# Shaping an antibody against a DUF2187 domain-containing protein

Target, a DUF2187 domain-containing protein: MKIIKLYADEHGVFSVGESVGFSSRIVFEINEYDEFYEVRYSNSKLVSHINKTYVFRVDLMEED

Starting antibody Fv: VH: QVQLKESGPGLVAPSQSLSITCTVSGFSLADYIVHWVRQPPGKGLEWLGVIETFGGKYYNSALMSRVSISKDNSKSQVFLKMKSLQTDDTAMYYCARFIKIEGSRLFGIDYWGQGTSVTVSS VL: QAVVTQESALTTSPGETVTLTCRSSTGAITEDNFANWVQEKPDHLFTGLIGGTTNRFPGVPARFSGSLIGDKAALTITGAQTEDEAIYFCALPLDDVMVFGGGTKLTVL

Here is the predicted structure of the unmutated complex.
Amino acid sequence: MKIIKLYADEHGVFSVGESVGFSSRIVFEINEYDEFYEVRYSNSKLVSHINKTYVFRVDLMEED
Amino acid sequence: QVQLKESGPGLVAPSQSLSITCTVSGFSLADYIVHWVRQPPGKGLEWLGVIETFGGKYYNSALMSRVSISKDNSKSQVFLKMKSLQTDDTAMYYCARFIKIEGSRLFGIDYWGQGTSVTVSS
Amino acid sequence: QAVVTQESALTTSPGETVTLTCRSSTGAITEDNFANWVQEKPDHLFTGLIGGTTNRFPGVPARFSGSLIGDKAALTITGAQTEDEAIYFCALPLDDVMVFGGGTKLTVL
């Protein structure tokens, strides 16, 4: 199971392969940790930590 | 029919605060991003900030200490607040819709309000 | 602070093809920058033309097209008309901000 989409209040929607909101940053991967989700981008060195208290939906996809 | 309409105070004294309401129709604020932009007389456009569908906010770094954006999805309203106004804050103020269609590259600001004039004068 | 640069003014004639350009101080504009083009007509009539660098919004005339030319975004008007006399703004979503260019005043004589 891998995370393909993250819905966070105040932070927005993060979809693997798509930009975040109006920005140019393309989500590369979303990793789960104990207290937060980590978002990494293919075209930026920025790493976002989204506290789980903001997250109200996570979409996962089965891996082949 | 998509519409955005700004409503503001018109005239503001220096050092006072500004509140502008953007009322939208023909679309849901739960599904669309709204930007705030101003144009001083005879000058170009200055981006003020944005509120995203789930409430995320970003501001022009030069103005972020003075600008606040919020919305009420149930009332179809987006709010701009600015504090400590000076004469160089005199401008037309606009709200504008940003469309983003997943699976296509149709991303951008498509519909603009007619604007509201704000004059900062003693 | 990122700067988006456009030509200050261009002059064309009805029927001619004219290209407006948009450059970012942060580097080359790519397909992932989603360049926007906006038209301003009198009196403060703003209309979105192009989003996602190449995509016309519904109702925008086919003579308007967006593209990448080298490191720049471009707006091309193929067969300019007198009603195309306007100011054209490029806007780029750069990280967490939107940056507008200074605008190009297009004169059609």

The site centres on the target loop from Glu18 to Ile26, whose Phe22 sits among side chains from both antibody chains. Antibody residues are marked heavy or light and numbered sequentially along each chain; all others are the target's. Every structure and outcome here is computed, not measured. Each round mutates the incumbent, the best design so far.

## Round 1: heavy H35L, light D96Y

Heavy His35 in CDR-H1 rests against Phe22, and light Asp96 in CDR-L3 forms a salt bridge with Arg25. Are these mutations likely to strengthen binding?

Result: No, they are predicted to weaken it. No reliable bound structure emerges. Tyrosine cannot keep the salt bridge, but either mutation could be responsible.

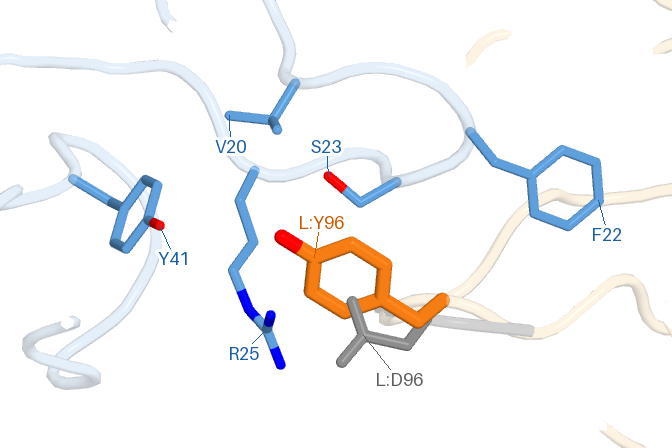
Light D96Y near Phe22 and Arg25, with the old side chain gray, the new one orange and target residues blue. Only one of the repeated predictions is pictured each time, with dashes for its possible hydrogen bonds; the discussion ignores those that don't recur across predictions.

## Round 2: light V97M

Light Val97 in CDR-L3 only grazes Phe22. Is predicted binding gained or reduced with methionine?

Result: Gained, in the model, and this variant becomes the incumbent. Methionine also just brushes Phe22, so the contacts do not explain the improvement.

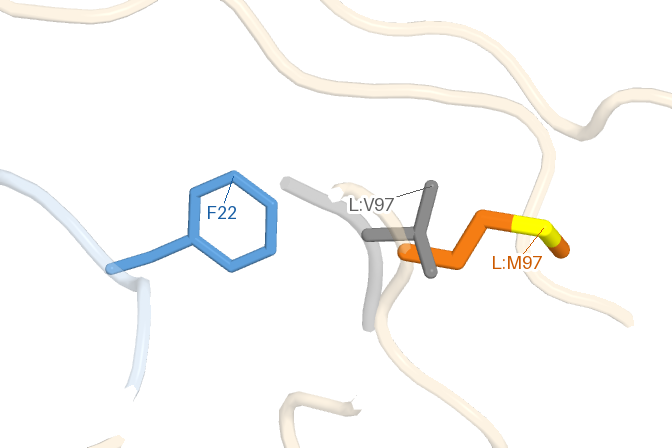
Light V97M beside Phe22.

## Round 3: light F34L

Light Phe34 in CDR-L1 lies against Ser19, Ser24 and Ile26. Does leucine make the modelled association less stable?

Result: No, predicted stability is about the same, and the incumbent stays. Leucine keeps only Ser24, suggesting that the ring's wider reach adds little.

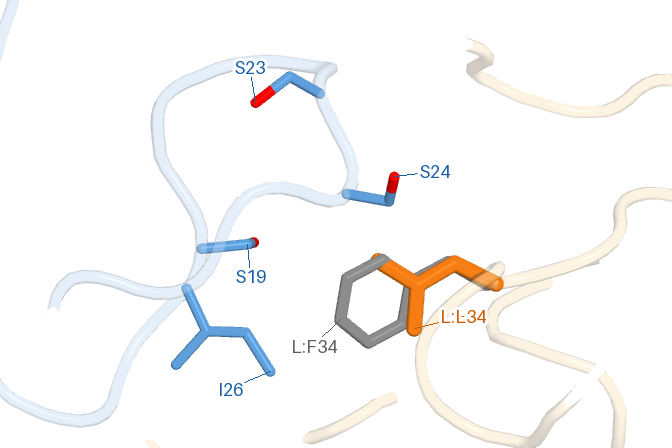
Light F34L with Ser19, Ser24 and Ile26.

## Round 4: light D32E, light F34Y

In CDR-L1, light Asp32 skims Ser24, Ile26 and Asn43, while light Phe34 covers Ser19, Ser24 and Ile26. Would this variant be expected to lose grip?

Result: No, its predicted grip stays about the same, and neither mutation is kept. Light Glu32 meets Ile26 and hydrogen-bonds to Asn43, while light Tyr34 gives up Ile26. The changes may offset each other.

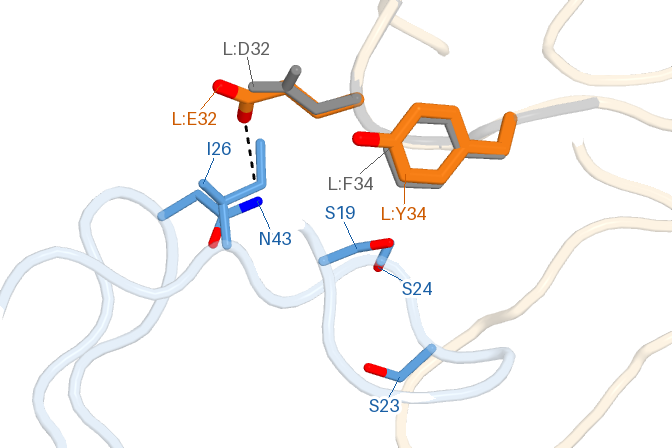
Light D32E and F34Y with Ser19, Ser24, Ile26 and Asn43.

## Round 5: heavy E52Y, heavy E102H

Heavy Glu52 in CDR-H2 hydrogen-bonds to the Phe22 backbone. Heavy Glu102 in CDR-H3 pairs with Lys5 but lies near the like-charged Glu18. What should happen to complex formation?

Result: It is predicted to be strongly disfavoured. There is no trustworthy structure to inspect. A bulky tyrosine may disrupt the backbone bond, though the two effects cannot be separated.

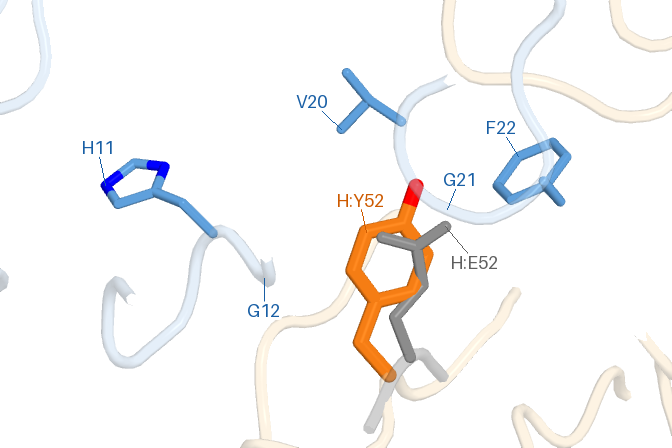
Heavy E52Y near Val20, Gly21 and Phe22.

## Round 6: heavy F54L, light D32N

Heavy Phe54 in CDR-H2 shares a backbone hydrogen bond with Glu10 and leans on strand residues Gly12, Val13 and Phe56. Light Asp32 hardly reaches Ser24, Ile26 and Asn43. Is the variant a weaker or stronger predicted partner?

Result: Much stronger, the model suggests, and both mutations join the incumbent. Heavy Leu54 loses only Val13, while light Asn32 settles against Ile26. Leucine may fit the strands better, and a neutral amide may suit a hydrophobic neighbour, but neither mutation is tested alone.

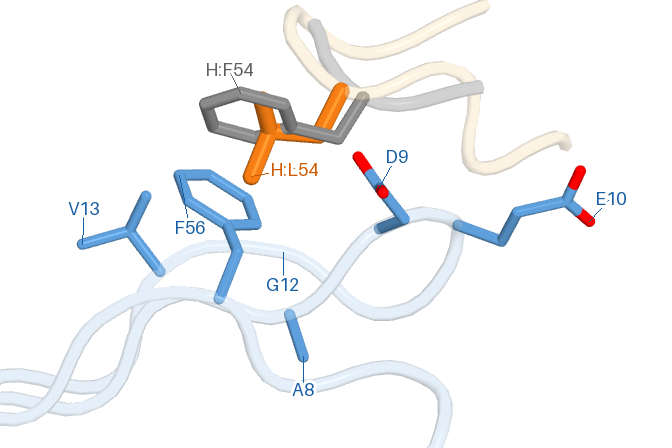
Heavy F54L with Glu10, Gly12, Val13 and Phe56.

## Round 7: heavy K100H, light L94V

Heavy Lys100 in CDR-H3 hydrogen-bonds to the Ser19 side chain and the backbones of Ser19 and Gly21. Light Leu94 in CDR-L3 has no lasting target contact. Is stronger binding likely?

Result: No, the prediction is roughly neutral, and the incumbent stands. Histidine keeps the Gly21 bond and rests on Ser19. Heavy Glu102 and heavy Phe107 gain packing with Glu18 and Ser19 respectively, while light Pro93 loses its Ser24 bond, perhaps an even trade.

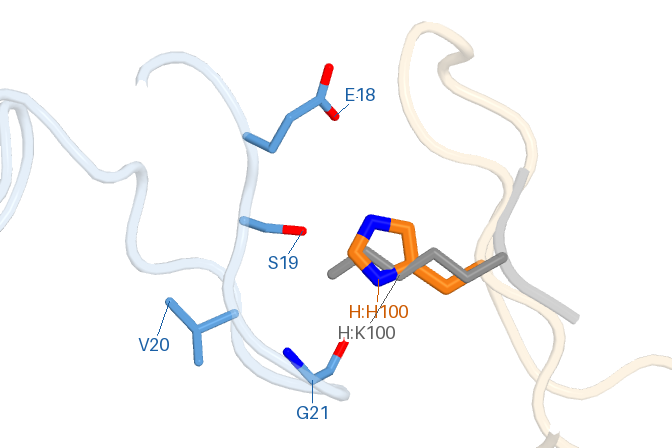
Heavy K100H with Glu18, Ser19 and Gly21.

## Round 8: heavy V50S, heavy K100G

Heavy Val50 in CDR-H2 presses on Phe22, and heavy Lys100 bonds to Ser19 and Gly21. Is predicted binding gained or reduced?

Result: Greatly reduced, in the model. Serine scarcely reaches Phe22, glycine makes no stable contact, and heavy Glu52 loses its bond to the Phe22 backbone. Removing hydrophobic packing and hydrogen bonds together probably leaves the target loop poorly held.

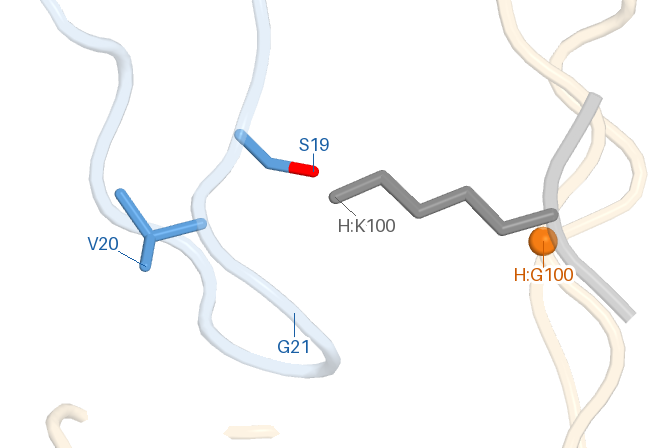
Heavy K100G with Ser19, Val20 and Gly21.

## Round 9: heavy E52Y, light M98V

Heavy Glu52 touches Gly21 and bonds to the Phe22 backbone, while light Met98 in CDR-L3 lies against Phe22. Do these mutations make the modelled association less stable?

Result: Yes, it is predicted to be far less stable. Tyrosine bonds to the Val20 backbone instead. Valine still meets Phe22, but heavy Ile33 and heavy Trp47 no longer do, suggesting a distorted pocket despite new contacts elsewhere.

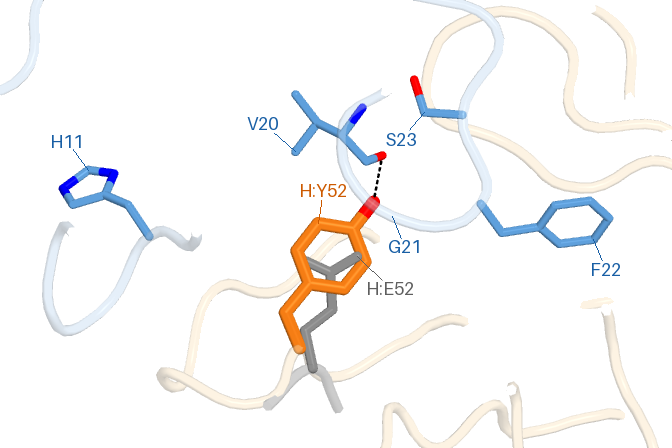
Heavy E52Y with Val20, Gly21, Phe22 and Ser23.

## Round 10: heavy G56Y

Heavy Gly56 in CDR-H2 makes glancing contact with Glu10. Would a tyrosine variant be expected to lose grip?

Result: Yes, its predicted grip loosens sharply. Tyrosine lies against Glu10 and His11, yet light Asp95 loses its salt bridge with Arg25. The added bulk may shift the target's seating.

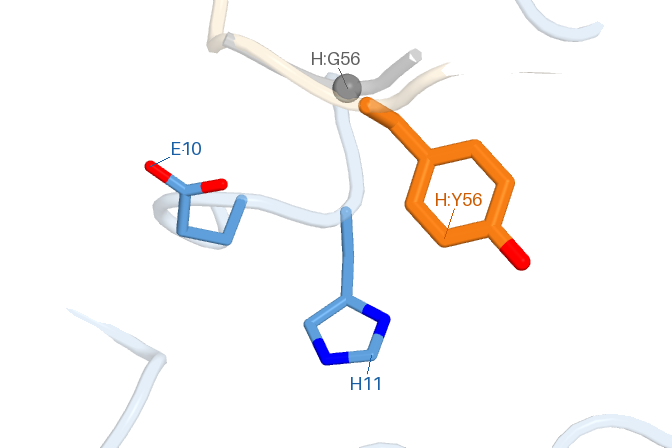
Heavy G56Y beside Glu10 and His11.

## Round 11: light M98R

Light Met98 lines the pocket around Phe22. What should arginine do to complex formation?

Result: Complex formation is predicted to be disfavoured. Arginine only brushes Phe22, heavy Ile33 and light Pro93 lose their packing with it, and the light Asp95 bridge to Arg25 breaks. A charge here probably suits the aromatic ring's surroundings poorly.

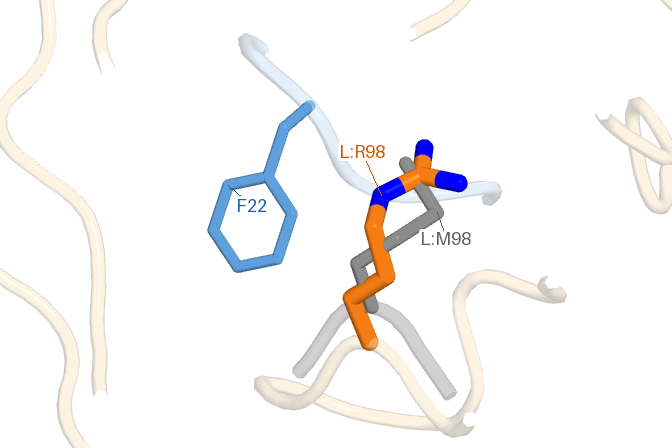
Light M98R beside Phe22.

## Round 12: heavy F107K

Heavy Phe107 in CDR-H3 just grazes Ser19. Is the lysine variant a weaker or stronger predicted partner?

Result: Stronger, the model suggests, and it becomes the incumbent. Lysine hydrogen-bonds to Ser19 and the backbones of Gly21 and Ser23, and lies against Phe22. Heavy Lys100 trades some hydrogen bonds for packing. The new amine likely satisfies the loop's oxygen atoms while its hydrocarbon stem suits the ring.

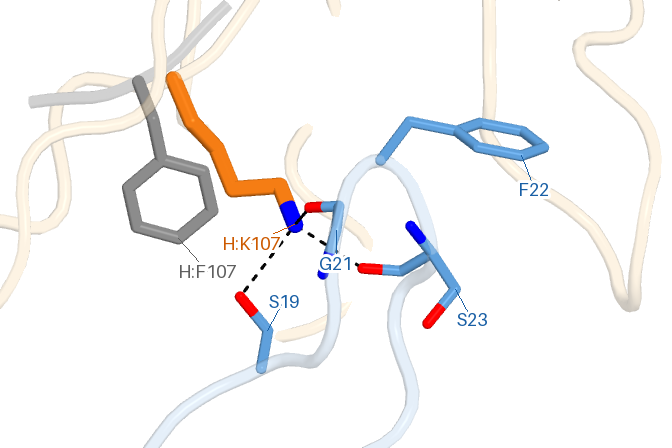
Heavy F107K with Ser19, Gly21, Phe22 and Ser23.

## Round 13: heavy E52I

Heavy Glu52 now contacts Gly21 and Phe22 and bonds to the latter's backbone. Is isoleucine likely to strengthen binding?

Result: No, it is predicted to weaken it. Isoleucine keeps only the Phe22 packing, and light Pro93 slips off that residue. Since tyrosine in round 9 also lacks the Phe22 backbone bond, that bond probably matters.

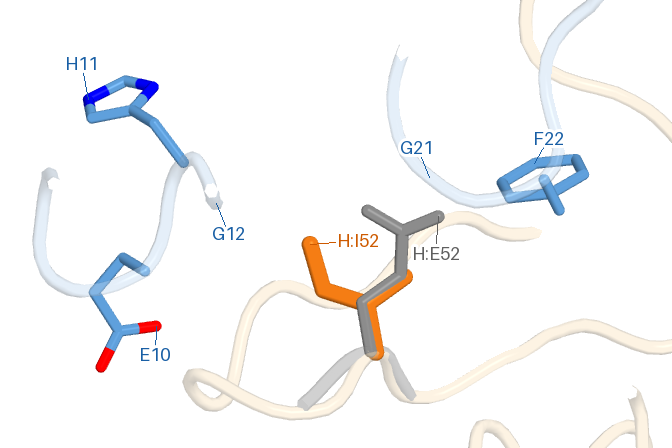
Heavy E52I near Gly21 and Phe22.

## Round 14: heavy G55R

Heavy Gly55 in CDR-H2 hardly reaches Glu10. Is predicted binding gained or reduced with arginine?

Result: Neither; it is computed to be about unchanged, so the incumbent stays. Arginine forms no salt bridge with Glu10 and may face solvent. Heavy Glu52 loses its Phe22 packing at no evident cost.

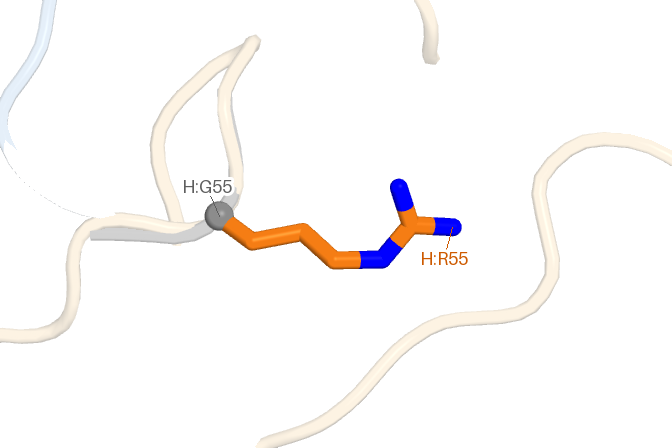
Heavy G55R, with no target residue near enough to draw.

## Round 15: heavy F98Y, light P93F

Heavy Phe98 in CDR-H3 and light Pro93 in CDR-L3 both flank Phe22. The proline also touches Ser23 and bonds through its backbone to Ser24. Do these mutations make the modelled association less stable?

Result: Yes, predicted stability falls steeply. Both new rings meet Phe22, and new hydrogen bonds include one from tyrosine to the Gly21 backbone. However, light Phe93 loses Ser23 and Ser24, and heavy Ile33 loses Gly21 and Phe22. Together, the larger residues probably crowd the pocket.

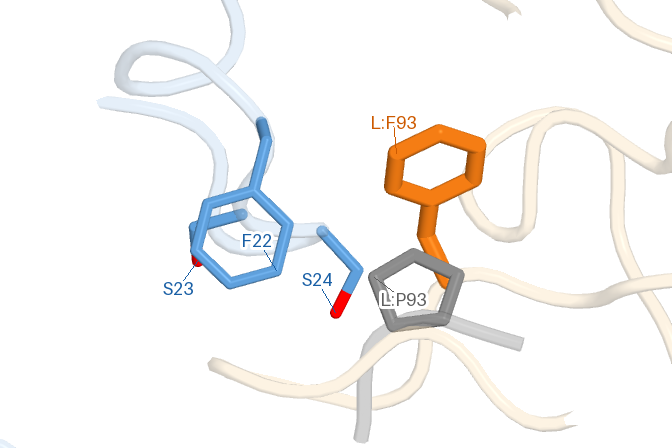
Light P93F with Phe22, Ser23 and Ser24.

## Round 16: heavy E102S

Heavy Glu102 bridges to Lys5 while sitting close to Glu18. Would a serine variant be expected to lose grip?

Result: No, its predicted grip is much the same, and the incumbent stands. Serine hydrogen-bonds to Glu18. That bond and the relief of repulsion may balance the lost salt bridge.

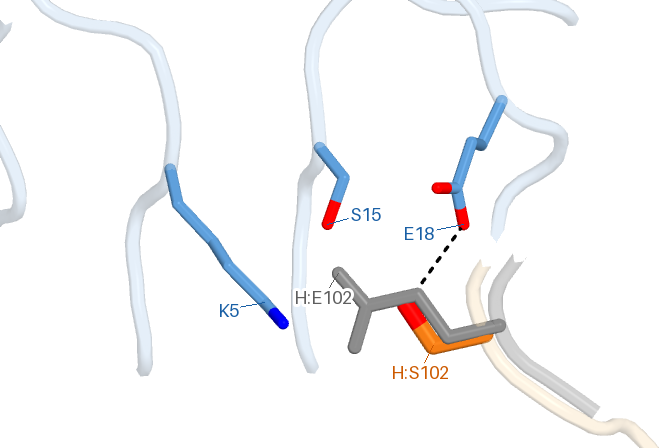
Heavy E102S with Lys5, Ser15 and Glu18.

## The best design

The best design carries light V97M, heavy F54L, light D32N and heavy F107K. It is predicted to bind far better than the start, with a confidently modelled interface.

Final sequence: VH: QVQLKESGPGLVAPSQSLSITCTVSGFSLADYIVHWVRQPPGKGLEWLGVIETLGGKYYNSALMSRVSISKDNSKSQVFLKMKSLQTDDTAMYYCARFIKIEGSRLKGIDYWGQGTSVTVSS VL: QAVVTQESALTTSPGETVTLTCRSSTGAITENNFANWVQEKPDHLFTGLIGGTTNRFPGVPARFSGSLIGDKAALTITGAQTEDEAIYFCALPLDDMMVFGGGTKLTVL

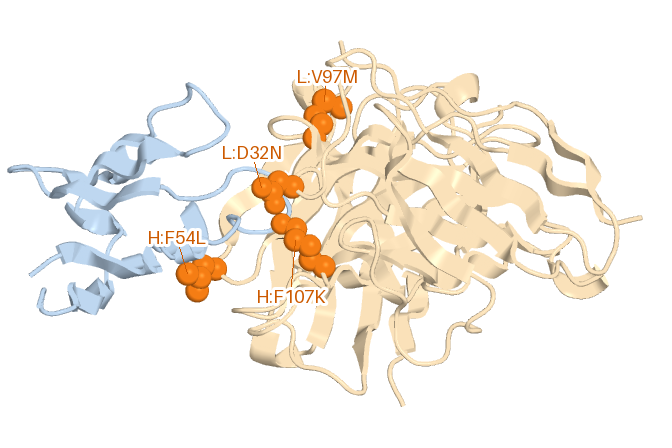
The final complex, with the target pale blue, the antibody pale orange and the mutated side chains as orange spheres.

## What does this target want?

The predictions favour a close-fitting, largely hydrophobic pocket for Phe22, built from heavy Ile33, His35, Trp47, Val50, Tyr58 and Phe98, and light Pro93 and Met98. They also favour polar partners for the surrounding backbone: glutamate at heavy 52, lysine at heavy 107, and a hydrogen-bond donor such as lysine or histidine at heavy 100.

Around this core, they favour methionine at light 97 and the pairing of heavy Leu54 with light Asn32. Salt bridges from heavy Lys57 to Glu10 and light Asp96 to Arg25 persist, though neither is tested alone. Light 34, heavy 55 and heavy 102 tolerate the replacements tried.

The predictions argue against bulk at heavy 56, arginine at light 98, hydrophobic replacements at heavy 52, and paired mutations that hollow out or crowd the pocket. A new contact seems worth little if it unseats the Phe22 loop.